# Designing a minibinder against an OsmC-like protein

The target is an OsmC-like protein from Bacteroidota.

Target sequence: METFIETKYFGNNQSAIVSPLNTELLNADSEKFRPIDFLIGGYGSCMMNVMDKIAGESGFSLSEARTEISYEPLPDMSRLDQINITCYIYKEDYSDEQKQVLETAATKMCPVGNSLNPEIERTYHFIYGK

Starting binder sequence: SEREANISPEERERVVARAKELIRKQVPGFTDIESITVSQLAEGRYVAKVVFYYDADGKRLRNHVDAYIRIN

This is the structural model for those sequences.
Amino acid sequence: METFIETKYFGNNQSAIVSPLNTELLNADSEKFRPIDFLIGGYGSCMMNVMDKIAGESGFSLSEARTEISYEPLPDMSRLDQINITCYIYKEDYSDEQKQVLETAATKMCPVGNSLNPEIERTYHFIYGK
Amino acid sequence: SEREANISPEERERVVARAKELIRKQVPGFTDIESITVSQLAEGRYVAKVVFYYDADGKRLRNHVDAYIRIN
Repeated sequence: METFIETKYFGNNQSAIVSPLNTELLNADSEKFRPIDFLIGGYGSCMMNVMDKIAGESGFSLSEARTEISYEPLPDMSRLDQINITCYIYKEDYSDEQKQVLETAATKMCPVGNSLNPEIERTYHFIYGK
Repeated sequence: SEREANISPEERERVVARAKELIRKQVPGFTDIESITVSQLAEGRYVAKVVFYYDADGKRLRNHVDAYIRIN
């Protein structure tokens, strides 16, 4: 089965993205979203999806959660140099074992994170009960 | 992951210094480190697993960060 993401460029730094799963246009222009914002958003979403999937395989689930992800590019702007991830997880009372499952999934098993340049420095900070 | 014993003291010191720098930037109220475990992923790439203390909302709290660090 062929699957592709279509991105159309209309000039003047204006683009739109369409996927086979959702025909609603997602603006990817410099006025509302920078291209990097889509990369970072995908990272956060993929990370939490994987955390929940792996938790499910171990008999529990990820609670409501959110990520705040900041980044710094190289001075020459050719790629990201550093990504800082803070993951807020609403449920406070996971066991240490459950936390290890979630955090291992987030740091080791995220396909988006694993596809990024391995030279990028990263920090992962998990905060439970927020 | 590689054992900490496979990393020279000089390399470990550089990784620890970089980890502290990154944590200070990411964690408001960071005060001090309880422990750091350093592993090597590949030549020039390391993971520092850091347990630390920070002050928030009038309380001293304990948490951890996994820092993926590059040393050239």

All structures and outcomes here are computed predictions, and none has been confirmed by experiment.

## The binder's third strand and first helix

Q: Binder Ile69, on the third strand, only grazes target Glu121. What follows from changing isoleucine 69 to valine?

A: Predicted binding is essentially unchanged, and the starting design stays. Valine grazes the same glutamate, while binder Arg45 picks up contact with target Glu119. The methyl group removed probably adds little to the interface.

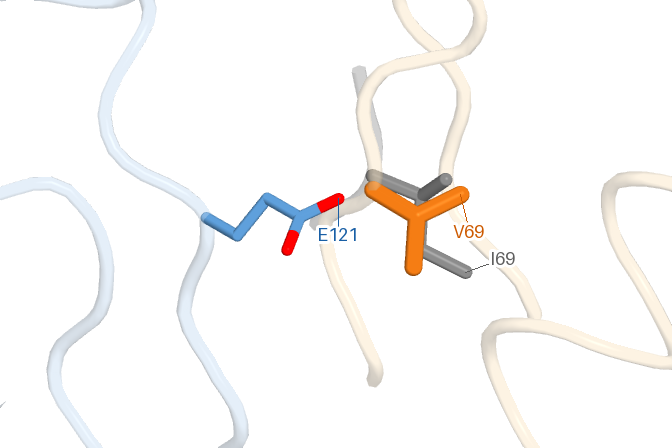
Isoleucine 69 to valine is shown beside target Glu121, with the old side chain gray, the new one orange and the target blue. In every panel, a dashed line is a polar contact in that particular model; some don't hold up in repeat predictions, and the text doesn't count them.

Q: Binder Leu22, on the first helix, rests against target Gln82 and Thr123. How does leucine 22 to valine fare?

A: Predicted affinity falls sharply. Valine still meets Thr123 but no longer reaches Gln82, and hydrogen bonds from binder Lys25 to target Gln82 and from binder Gln26 to target Thr123 disappear. Leucine's reach may seat the helix so that its polar neighbours can bond.

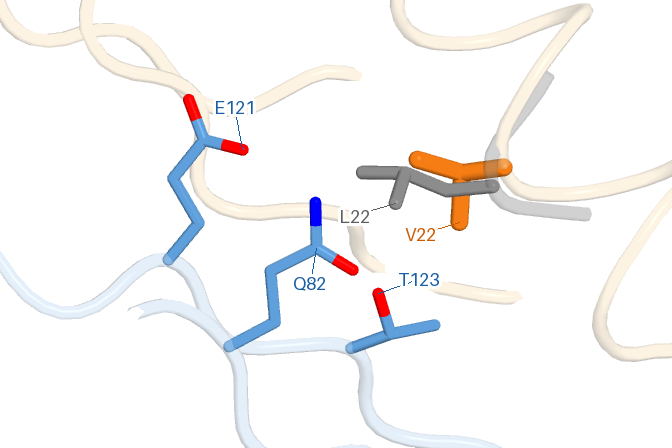
Leucine 22 to valine is shown with target Gln82, Glu121 and Thr123.

Q: Binder Leu22 lies against target Gln82 and Thr123, and binder Phe52 against target His125. What happens with leucine 22 to glutamine plus phenylalanine 52 to serine?

A: Predicted binding is greatly reduced. The binder cannot be placed reliably, so its new contacts are unknown. Making these hydrophobic residues polar could weaken the interface or the binder's own fold, and neither edit can be blamed alone.

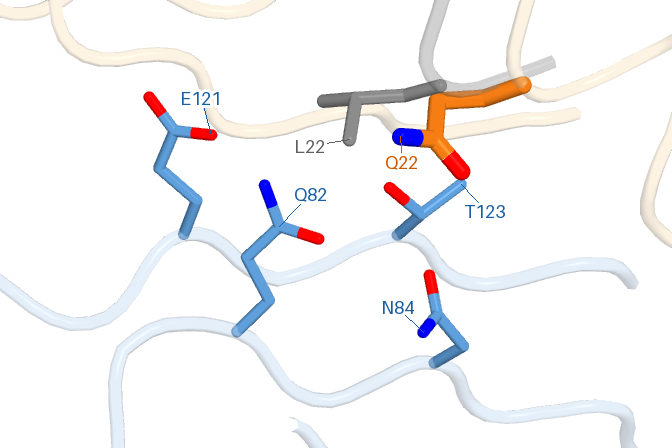
Leucine 22 to glutamine is shown with target Gln82, Asn84, Glu121 and Thr123.

Q: Binder Asp66, on the third strand, hydrogen-bonds backbone to backbone with target Tyr124. What does aspartate 66 to tyrosine do?

A: Predicted affinity rises, and this variant becomes the best design so far. Tyrosine keeps the backbone bond, hydrogen-bonds to target Glu103, and lies against target Glu103, Thr107, Tyr124 and Phe126. An aromatic ring with a hydroxyl likely suits this partly aromatic, partly acidic patch better than a short, negative side chain. The gain comes even though binder Phe52 loses touch with target His125.

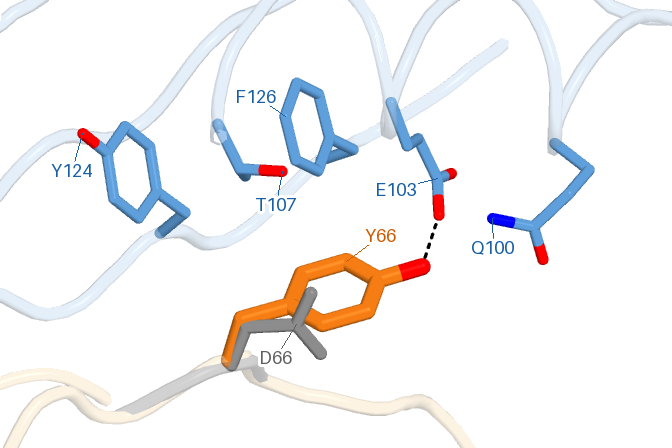
Aspartate 66 to tyrosine is shown with target Glu103, Thr107, Tyr124 and Phe126.

Q: Binder Gln26, on the helix, hydrogen-bonds to target Thr86, Thr123 and the Ile85 backbone. Binder Asn63, on the third strand, bonds to target His125 and the Phe126 backbone. What comes of glutamine 26 to asparagine with asparagine 63 to aspartate?

A: Predicted affinity is lower, so neither edit is kept. Binder Asn26 touches target Asn84 but makes none of glutamine's bonds, perhaps because it is shorter. Binder Asp63 bonds to and rests against target His125 but loses the Phe126 bond. Either loss could contribute.

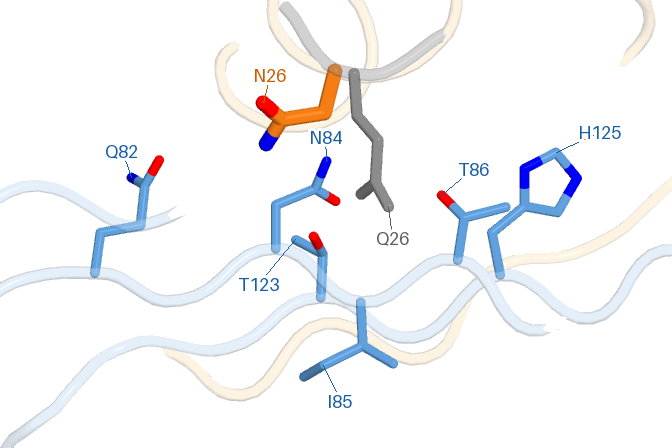
Glutamine 26 to asparagine is shown with target Asn84, Ile85, Thr86 and Thr123.

Q: Binder Gln26 has those same bonds to target Ile85, Thr86 and Thr123, while binder Val47, on the second strand, has no lasting target contact. What about glutamine 26 to histidine with valine 47 to arginine?

A: Predicted binding is improved, and both edits join Tyr66 in the best design so far. Binder His26 trades the old bonds for one to target Gln82 and contact with target Asn84. Binder Arg47 lies against target Lys108 despite their shared positive charge. Target His125 loses its contact with binder Val27 and its bond to binder Asn63. These mixed changes do not clearly explain the gain or show which edit supplies it.

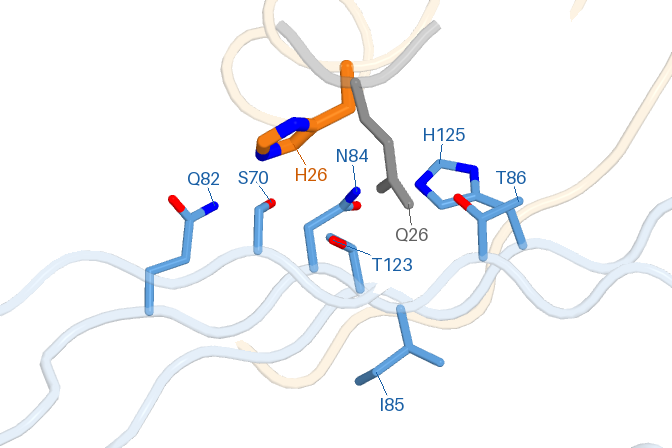
Glutamine 26 to histidine is shown with target Gln82, Asn84, Ile85, Thr86 and Thr123.

## The sheet facing target Arg122 to Ile127

Q: Binder Tyr54, on the second strand, makes no consistent target contact, and binder Ala67, on the third, just brushes target Arg122 and Thr123. How do tyrosine 54 to tryptophan and alanine 67 to valine fare together?

A: Predicted affinity falls. Tryptophan reaches target His125, while valine still only brushes its neighbours. Binder Asn63 regains its bond to target His125 and binder Tyr68 settles against target Thr107, but binder Leu22 and Val65 both leave target Thr123. That loss may outweigh the gains.

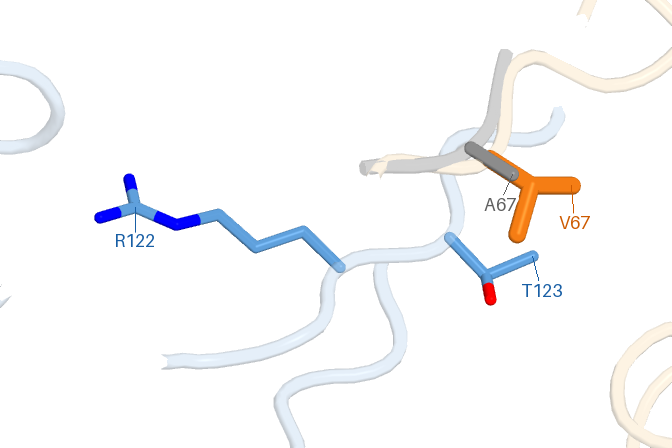
Alanine 67 to valine is shown with target Arg122 and Thr123.

Q: Given binder Ala67's light contact with target Arg122 and Thr123, what does alanine 67 to glycine do?

A: Predicted binding is about unchanged, and alanine stays. Glycine makes the same faint contacts, suggesting that the methyl group does little for the interface.

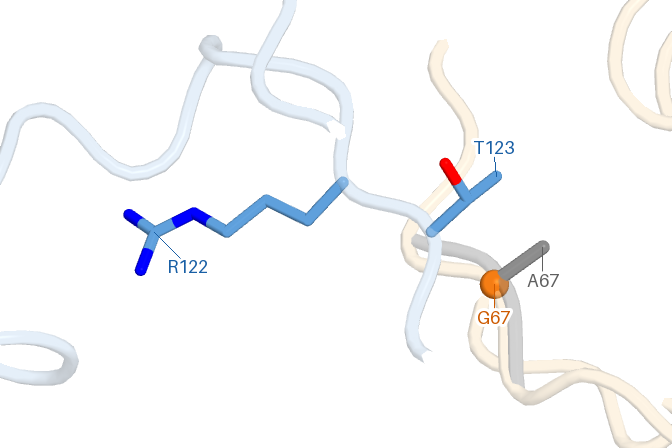
Alanine 67 to glycine is shown with target Arg122 and Thr123.

Q: At the same spot beside target Arg122 and Thr123, what does alanine 67 to valine do alone?

A: Predicted binding is reduced. The shifts seen in the paired variant recur, including binder Leu22 and Val65 leaving target Thr123, so valine suffices to produce them. Since glycine is tolerated, the likely explanation is that a larger, branched side chain nudges nearby residues out of place.

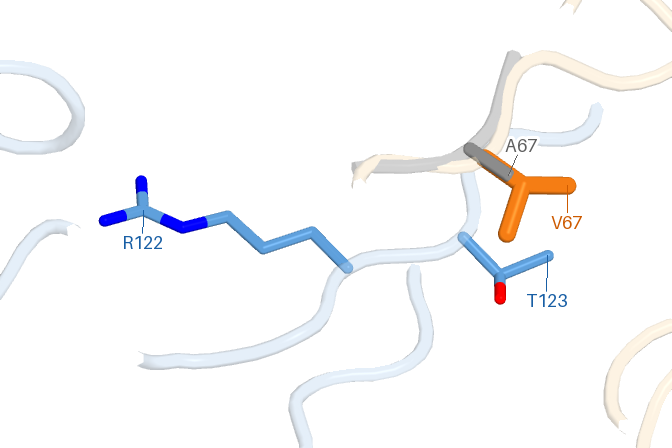
The lone edit of alanine 67 to valine is shown with target Arg122 and Thr123.

Q: Neither Glu10, on the binder's helix, nor binder Tyr54 keeps contact with the target. What follows from glutamate 10 to aspartate with tyrosine 54 to tryptophan?

A: Predicted affinity holds roughly level, and neither edit is kept. Aspartate stays off the target, while tryptophan meets target His125 and Ile127. Binder Val27 and Phe52 return to target His125, and binder Asp57 forms a salt bridge with target Lys130. However, binder Arg47 leaves target Lys108, binder Val65 leaves target Thr123, and binder Tyr68 loses its bond to the target Thr107 backbone. Gains and losses may cancel.

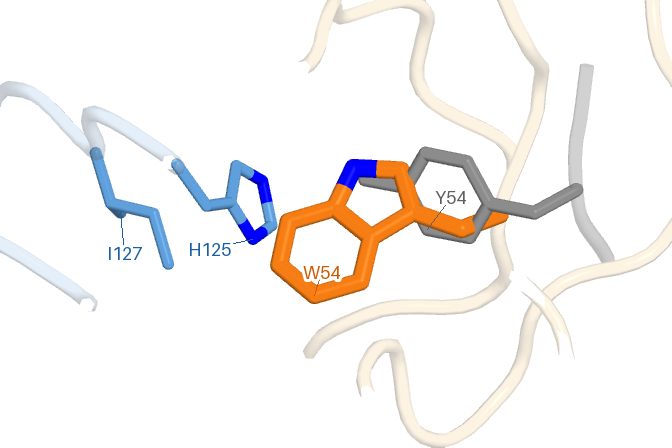
Tyrosine 54 to tryptophan is shown with target His125 and Ile127.

## The patch around target Pro118 to Glu121

Q: Binder Arg18, on the helix, forms a salt bridge with target Glu121, and binder Arg45, on the second strand, lies against target Pro118 and Glu119. What results from arginine 18 to asparagine with arginine 45 to isoleucine?

A: Predicted affinity is far lower, and no dependable arrangement of the complex emerges. Long, positive side chains probably complement this acidic patch, though the two arginines' contributions cannot be separated.

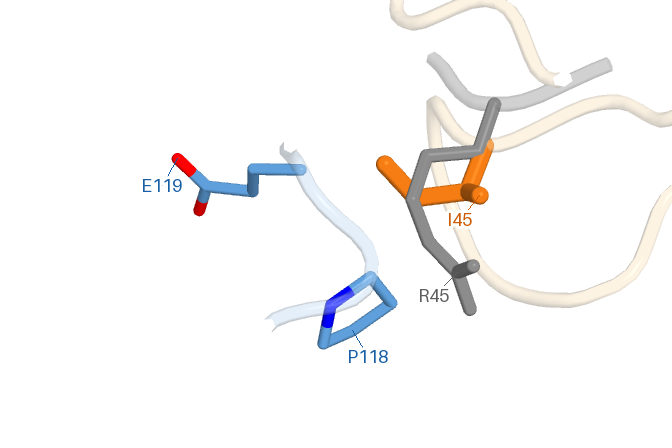
Arginine 45 to isoleucine is shown with target Pro118 and Glu119.

## The binder's amino-terminal region

Q: Binder Arg3, in the opening loop, has no regular partner on the target. What does arginine 3 to proline do?

A: Predicted binding is effectively unchanged, so arginine stays. Proline finds no partner either, and the loop apparently tolerates its stiffer backbone.

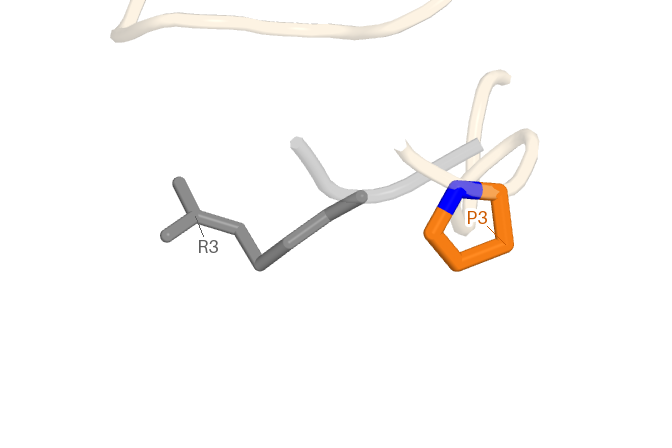
Arginine 3 to proline is shown with the old binder laid onto the new pose and no target residue close enough to draw.

Q: Binder Ser1, in that loop, and Val16, on the helix, both lack stable target contacts. How does serine 1 to asparagine with valine 16 to alanine fare?

A: Predicted affinity is about the same, and the edits are dropped. Neither new residue engages the target, which likely explains the lack of effect.

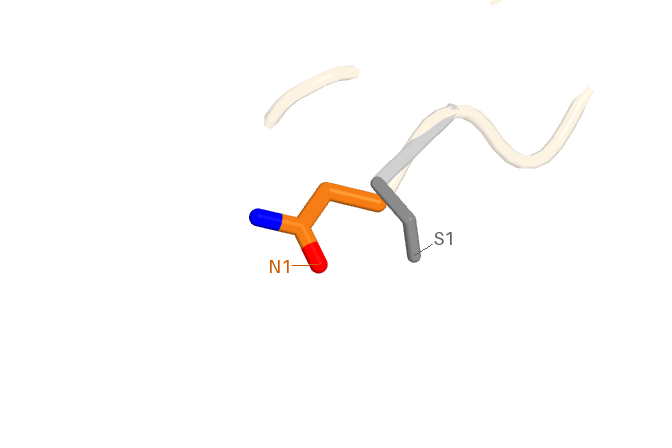
Serine 1 to asparagine is shown with no target residue near enough to draw.

Q: Binder Ser8 is another loop residue without lasting target contact. What about serine 8 to proline?

A: This leaves predicted binding roughly unchanged, and serine stays. Proline also remains off the target, and its ring is presumably easy to accommodate just ahead of a helix.

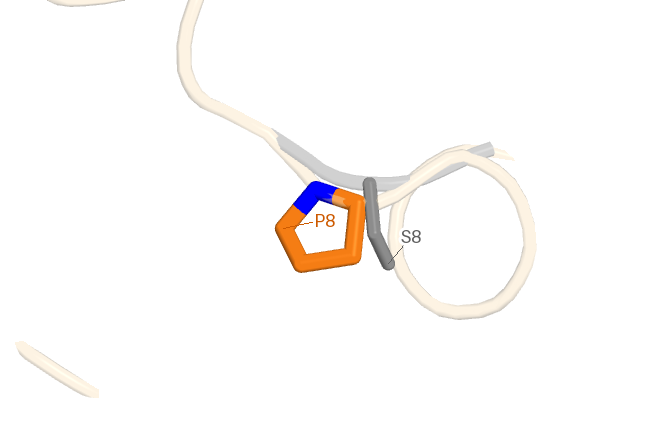
Serine 8 to proline is shown with no target residue within drawing range.

## The surface around target Thr107 and Tyr124

Q: Binder Arg18 pairs with target Glu121. Binder Tyr68, on the third strand, bonds backbone to backbone with target Arg122, rests against target Arg122 and Tyr124, and hydrogen-bonds to the target Thr107 backbone. What happens with arginine 18 to leucine plus tyrosine 68 to valine?

A: Predicted affinity falls steeply, and the binder's position becomes too uncertain to read contacts. Leucine cannot form a salt bridge, and valine lacks tyrosine's ring and hydroxyl, so either edit could be responsible. Both variants that replace binder Arg18 fare badly, but each carries another edit.

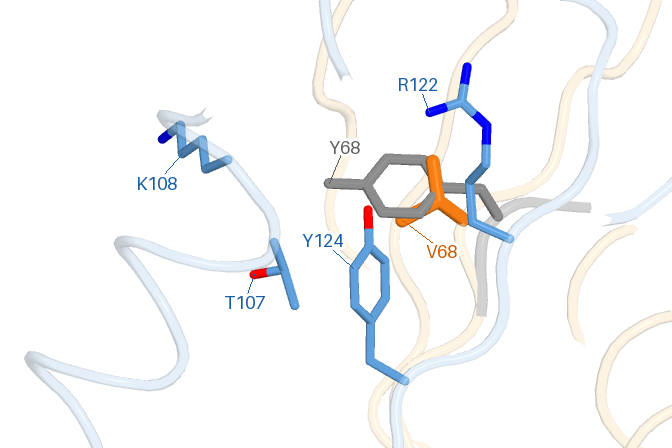
Tyrosine 68 to valine is shown with target Thr107, Lys108, Arg122 and Tyr124.

Q: Binder Tyr54 has no persistent target contact. What does tyrosine 54 to tryptophan do alone?

A: Predicted binding is about unchanged, so tyrosine stays. Tryptophan again meets target His125 and Ile127, binder Val27 and Asn63 regain target His125, and binder Asp57 pairs with target Lys130. Binder Arg47, Val65 and Tyr68 lose the same contacts as in the variant with Asp10. The larger ring seems to redistribute contact without a net benefit.

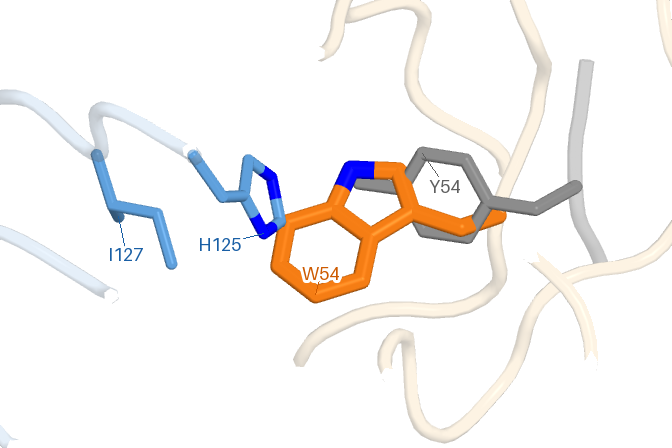
The lone edit of tyrosine 54 to tryptophan is shown with target His125 and Ile127.

Q: Binder Tyr66 lies against target Glu103, Thr107, Tyr124 and Phe126, bonding to Glu103 and the Tyr124 backbone. What follows from tyrosine 66 to glutamine?

A: Predicted binding is greatly reduced. Glutamine retains only the backbone bond. Binder Leu22 leaves target Thr123, binder Arg47 leaves target Lys108, and binder Tyr68 loses its bond to target Thr107, although binder Val27 regains target His125. Since both aspartate and neutral glutamine trail tyrosine, its advantage probably comes from the ring and hydroxyl, beyond simply removing a negative charge.

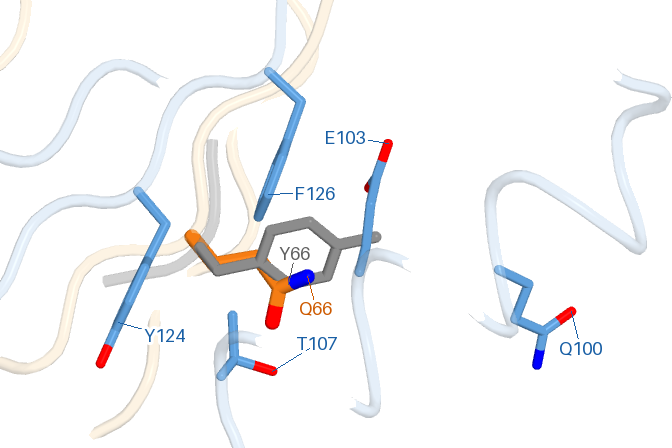
Tyrosine 66 to glutamine is shown with target Glu103, Thr107, Tyr124 and Phe126.

## The whole interface

The best design overall combines aspartate 66 to tyrosine, glutamine 26 to histidine and valine 47 to arginine. Its predicted affinity is far higher than the starting design's, and its interface is modelled with confidence.

Final binder sequence: SEREANISPEERERVVARAKELIRKHVPGFTDIESITVSQLAEGRYRAKVVFYYDADGKRLRNHVYAYIRIN

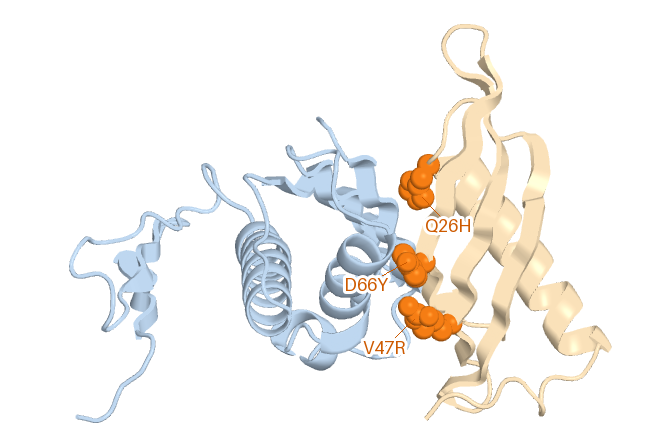
The final complex is shown with the target pale blue, the binder pale orange and the side chains that differ from the start as orange spheres.

The predictions favor a binder strand that pairs its backbone with target Arg122 and Tyr124. The clearest side-chain preference is tyrosine at binder position 66, covering the patch between target Glu103, Thr107, Tyr124 and Phe126. On the binder's helix, position 22 favors a hydrophobic residue with leucine's reach toward target Gln82 and Thr123.

Evidence from paired edits also supports keeping binder Tyr68, the combination of His26 and Arg47, and the positive Arg18 and Arg45 facing target Glu121 and Glu119. Binder Lys25 and Arg70 form salt bridges with target Glu72 and Asp81 respectively, though no variant tests them.

The predictions disfavor shortening binder Leu22, replacing the Tyr66 ring with a smaller polar group, and putting a branched residue at position 67, where alanine or glycine fits. They show little to gain from the amino-terminal edits tried, or from tryptophan at binder position 54, whose new contacts come at the expense of others.